Changes to a minibinder against a rhodanese domain-containing protein

The target is a rhodanese domain-containing protein from Campylobacterota.

Target sequence: MKKTILALLLLGTSLFADLKQAWATPEFMEKNPNINIIDIRTPGEWRETGIVKDSVPIMFFNEQGRYDIPQFIAALDKVVKKGEVFALICRTGSRTGEVSRFLAKDLGYNVIDLKGGIMNMMHMGYKPVKYLK

Starting binder sequence: PSEEELRALRAEAERRAPKIRKFVARIDRVDPDEVTVIAELIEKGGKLYFRWTVYVQGRTIVLVVQV

All structures and binding outcomes here are computational predictions, and none has been measured.

1. The binder changes from L to M at position 9 and from I to Q at position 20. The variant ranks far worse than the start, which remains the working design. Both positions lie in the binder's helix, where L9 rests against target L8 and L11, and I20 against target L107. The variant has no reliable placement on the target. Putting polar glutamine beside a leucine may spoil a hydrophobic contact, but the methionine could also contribute.

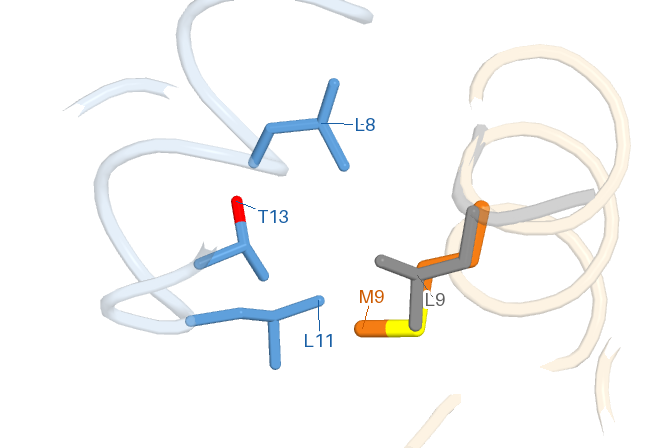
L to M at position 9, overlaid on the earlier pose, with the old side chain gray, the new one orange and target L8, L11 and T13 blue. Each close-up shows one of several predicted models, with close polar atoms joined by dashes; only those that persist from model to model count as bonds in the text.

2. Two helix changes, K to R at position 19 and D to S at position 28, are predicted to strengthen binding, and both enter the working design. Binder K19 simply lies against target D106, whereas R19 forms a salt bridge with it and a hydrogen bond to the backbone of target K105. Arginine's broad, charged end is well suited to engaging two partners at once. Binder S28 keeps the hydrogen bond that aspartate makes to target Y67, without the packing. Binder R16 and I20 also move their contacts from target L107 to D106.

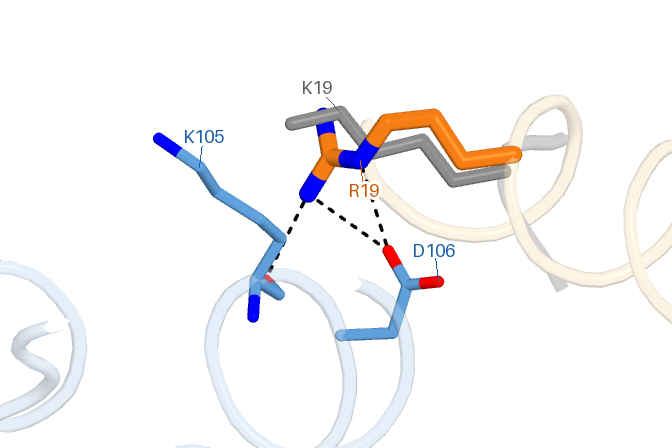
K to R at position 19, with target K105 and D106.

3. This step combines E to Q at position 14, in the helix, with V to P at position 62, in the third strand. The pair is predicted to be harmless, ranking about the same, and is not kept. Neither residue at position 14 has a lasting contact with the target. Proline sits against target P70, which valine only grazes. Binder Q66 gains packing with target K82 while binder I27 loses it with target F60, so gains and losses may cancel.

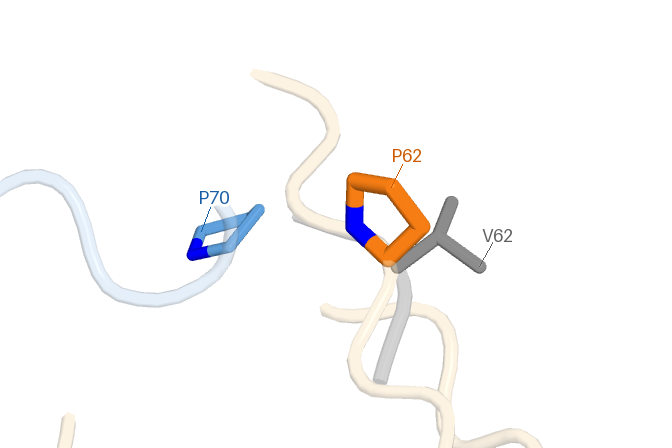
V to P at position 62, with target P70.

4. With R to G at position 16 and R to Q at position 59, the modelled interaction gets weaker, and the working design stays as it is. Binder R16, in the helix, hydrogen bonds to target S14 and the backbone of target D106, while glycine hardly reaches D106. Binder R59, in the third strand, hydrogen bonds to target Y67, while glutamine only brushes target K2. The binder also shifts. Losing either arginine's hydrogen bonds could explain the result.

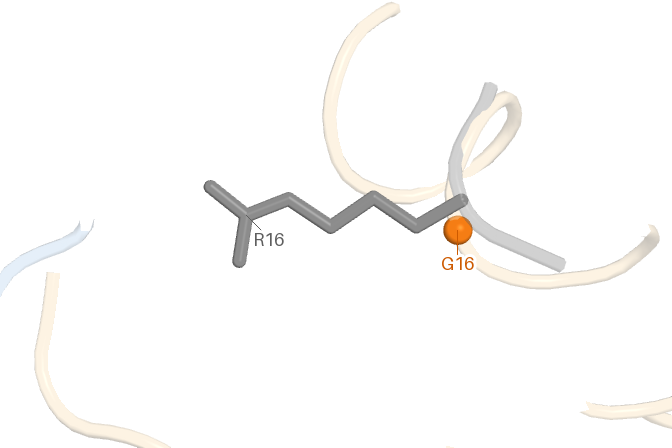
R to G at position 16, with the old binder overlaid on the new pose and no target residue near enough to draw.

5. The helix takes R to Q at position 15 and F to M at position 23. This variant is expected to be a much weaker binder and is set aside. Binder R15 has no stable partner on the target, but binder F23 nestles among target F60, E98 and F102. No dependable bound structure emerges for the variant. The likelier cause is the loss of a flat ring beside two target phenylalanines, which flexible methionine may replace poorly.

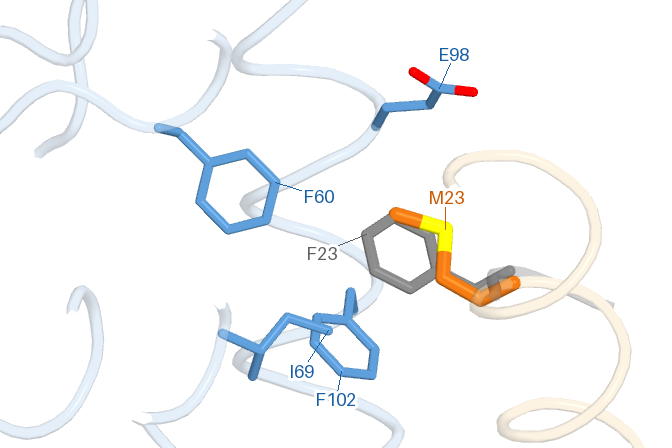
F to M at position 23, with target F60, I69, E98 and F102.

6. Changing S to D at position 28 and K to E at position 47 is predicted to weaken binding, so neither is carried forward. Aspartate keeps the hydrogen bond to target Y67 and packs against it again, while position 47, in the second strand, has no steady contact either way. Binder R16 and I20 lose contacts with target D106, although the start of the helix gains others. Both changes make the binder more negative, which may suit a site containing target E98 and D106 less well.

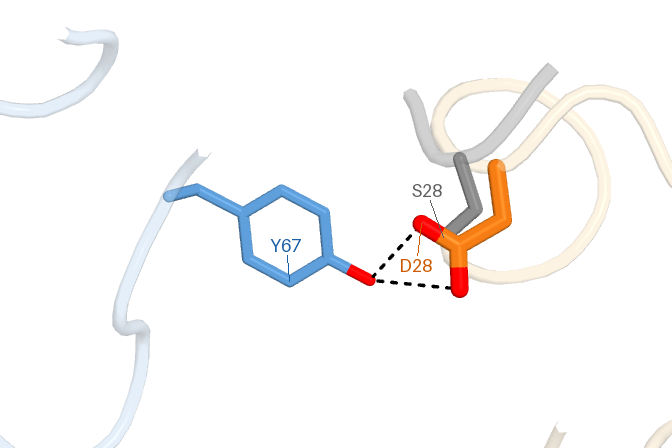
S to D at position 28, with target Y67.

7. Next come R to Y at position 16 and I to F at position 27, both in the helix. The result ranks far worse and is dropped. In the working design, R16 hydrogen bonds to target S14 and D106, and binder I27 fits against target F60, F61 and Y67. The variant cannot be placed with any certainty. A phenyl ring may be too bulky for that aromatic cluster, and tyrosine may be unable to reproduce arginine's bonds.

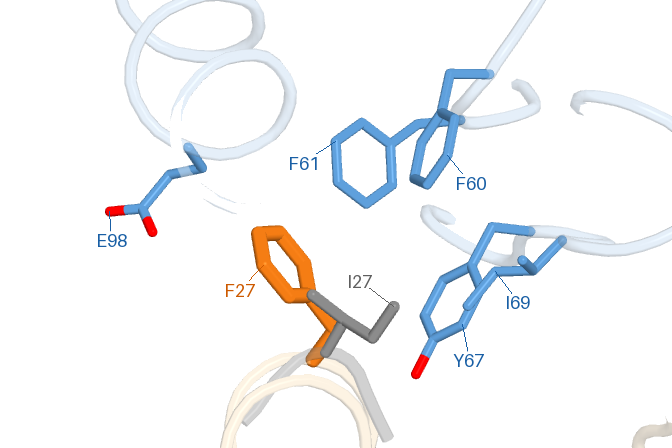
I to F at position 27, with target F60, F61, Y67, I69 and E98.

8. The second strand receives K to R at position 47 and W to F at position 52. The modelled interaction gets stronger, and this becomes the working design. Position 47 still makes no lasting contact. Binder W52 lies against target L107, whereas the smaller F52 only skims target D106. The binder shifts, its L63 moving from target I69 to L107 and its I61 leaving target Y67. The smaller ring may let the strands settle more favorably, though its effect is not separated from that of R47.

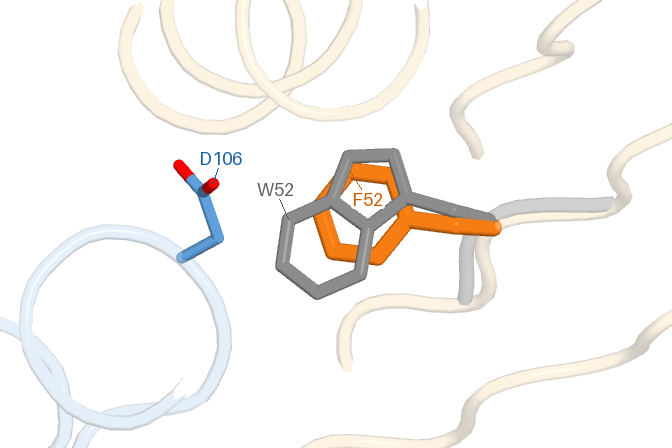
W to F at position 52, with target D106 and the old binder overlaid on the new pose.

9. This step pairs S to D at position 28 with V to P at position 62. Together they are predicted to be harmful, and the working design is unchanged. Aspartate again bonds to and packs against target Y67, and position 62 trades target L6 for P70. As the pose moves, binder R59 loses its hydrogen bond to target Y67, and binder R16 and L63 lose packing with target D106 and F102, respectively. Both steps that restore aspartate rank worse, which suggests that serine suits this position better.

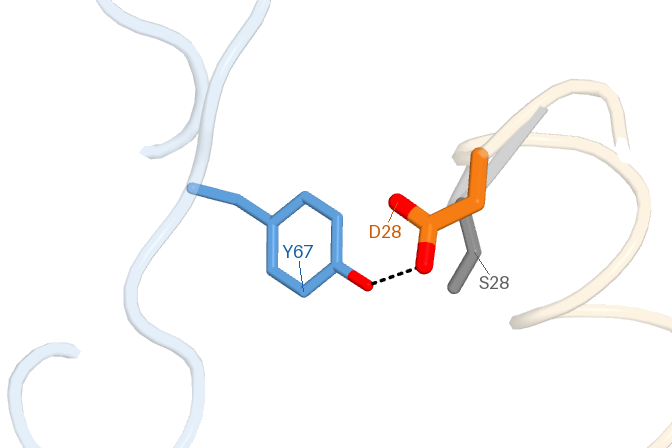
S to D at position 28, shown beside target Y67.

10. In the helix, R to N at position 19 and I to M at position 27 are predicted to weaken binding greatly and are not kept. The short, neutral asparagine scarcely reaches target D106, losing both the salt bridge and the hydrogen bond to the backbone of target K105. Methionine retains isoleucine's partners, target F60, F61 and Y67. The pose shifts, taking binder L63 from target F102 and L107 to I69 and P70. The lost arginine bonds seem the more probable cause.

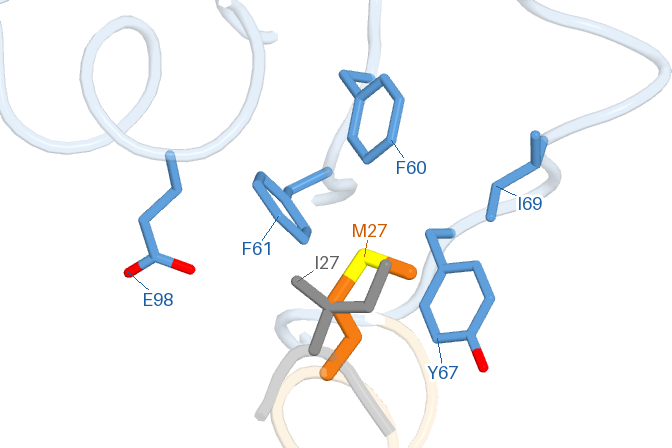
I to M at position 27, with target F60, F61, Y67, I69 and E98.

11. The third strand takes T to Y at position 60 and I to T at position 61. The variant ranks far worse, leaving the working design in place. Binder T60 touches target T4 and shares a backbone hydrogen bond with target I5, and tyrosine keeps neither contact. Threonine at position 61 still meets target P70, but offers less hydrophobic surface than isoleucine. Binder R59 also loses its bond to target Y67, and binder L63 leaves target L107, so the whole strand may sit less well.

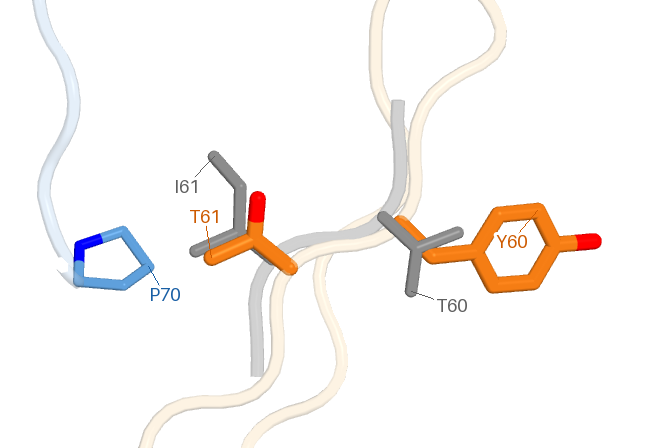
I to T at position 61 and T to Y at position 60, with target P70 and the old binder overlaid on the new pose.

12. With P to R at position 18 and V to P at position 62, the variant is expected to be a stronger binder, and both changes join the working design. Position 18 has no steady target contact before or after. Position 62 gives up target L6 for a light touch on P70, and in the shifted pose binder I61 gains target I69. These contacts explain little. Since proline at 62 brings no gain in its earlier pairings, the benefit may come from removing a helix-disrupting proline at 18.

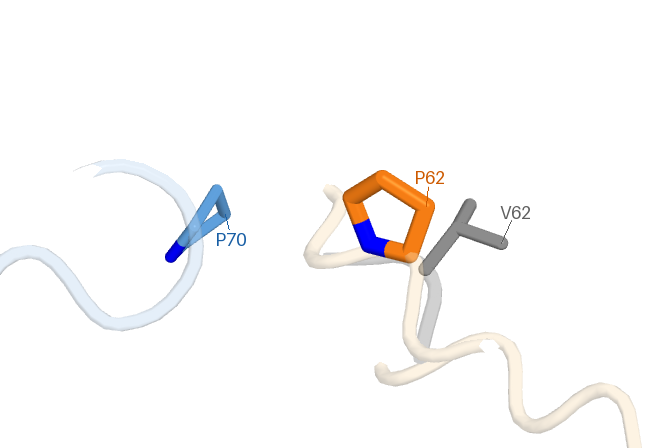
V to P at position 62, with target P70 and the old binder overlaid on the new pose.

13. The helix changes from V to M at position 24 and from S to F at position 28. The modelled interaction gets much weaker, and both are discarded. Binder V24 lies just within reach of target Y67, to which binder S28 hydrogen bonds. The variant finds no convincing pose. Phenylalanine's side chain cannot make that bond, and two larger residues may crowd the tyrosine.

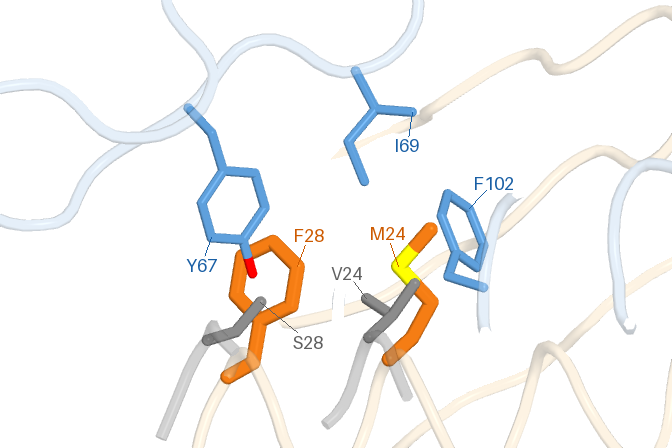
S to F at position 28 and V to M at position 24, with target Y67, I69 and F102.

14. Changing R to E at position 16 and R to F at position 59 is predicted to be very harmful, so both arginines stay. Binder R16 lies against target D106 and bonds to its backbone, while binder R59 both packs against and hydrogen bonds to target Y67. The variant's placement is too uncertain to give contacts. Glutamate may be repelled by target D106, and phenylalanine could offer target Y67 packing but no side-chain hydrogen bond.

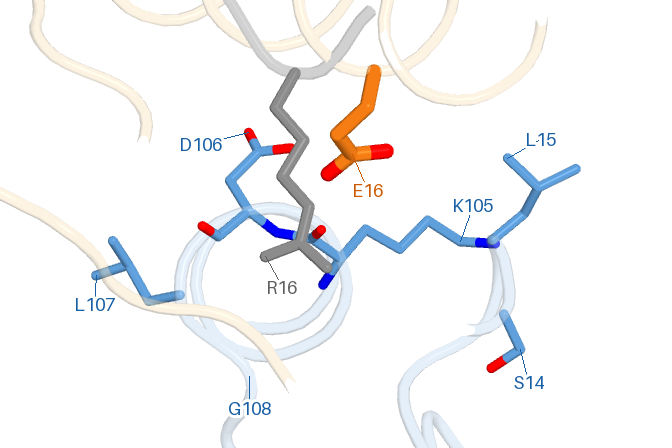
R to E at position 16, with target S14, L15 and K105 through G108.

15. This step makes R to L at position 19 and P to V at position 62. It ranks far worse and is not adopted. Leucine still rests against target K105 and D106 but makes neither of arginine's polar bonds. Valine, like proline, only grazes target P70. The binder shifts, and its R16 loses the hydrogen bond to the backbone of target D106. Together with step 10, this suggests that position 19 needs arginine's charge and hydrogen bonding.

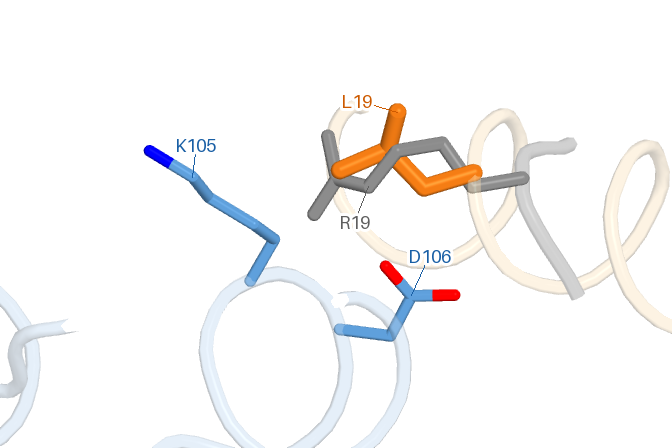
R to L at position 19, with target K105 and D106.

16. The changes are E to D at position 34, in a loop, and F to W at position 52, in the second strand. They are predicted to weaken binding sharply and are left out. Binder E34 has no regular target contact, binder F52 only brushes target D106, and the variant has no trustworthy pose. The contacts do not explain so large a drop. Tryptophan is tolerated in earlier designs, so it may fit the present arrangement poorly, or the loop change may matter.

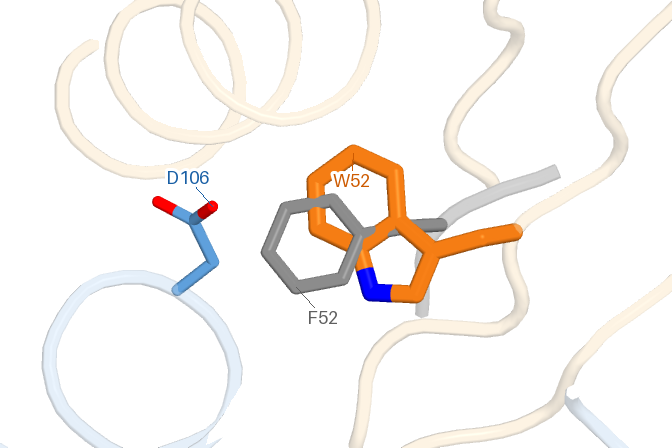
F to W at position 52, with target D106.

The best design overall is the one from step 12, which ranks far better than the start and has a confidently predicted interface. It carries P to R at position 18, K to R at 19, D to S at 28, K to R at 47, W to F at 52 and V to P at 62.

Final binder sequence: PSEEELRALRAEAERRARRIRKFVARISRVDPDEVTVIAELIEKGGRLYFRFTVYVQGRTIPLVVQV

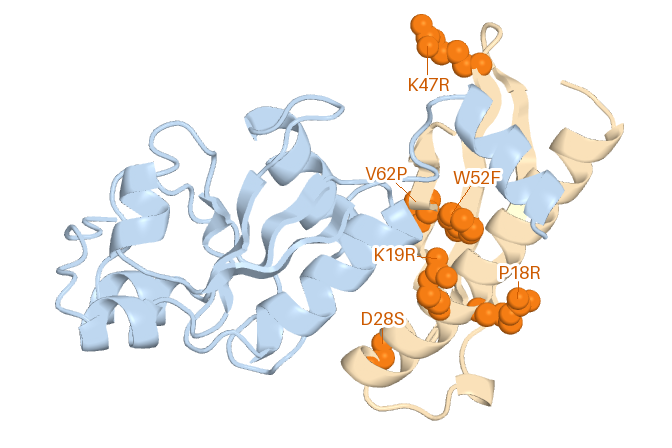
The final complex, with the target pale blue, the binder pale orange and side chains that differ from the start as orange spheres.

Because every step makes two changes, preferences at single positions are inferences. Along the binder's helix, the predictions favor arginines at 16 and 19 to engage target D106 and the nearby backbone, with isoleucine beside them at 20. They favor phenylalanine at 23 and isoleucine at 27 against the aromatic patch of target F60, F61, Y67 and F102. Target Y67 appears best served by a small, neutral hydrogen-bonding residue at binder position 28 and arginine at 59. Binder R26 forms a salt bridge with target E98, though it is never varied.

On the strands, the favored design sets hydrophobic I61, L63 and V65 against target I69, P70, F102 and L107, keeps threonine at 60, and has phenylalanine rather than tryptophan at 52. The predictions argue against replacing the arginines at 16, 19 and 59, adding negative charge at 16, 28 or 47, putting polar residues at 20 or 61, and crowding target Y67 with bulkier side chains at 24, 27 or 28.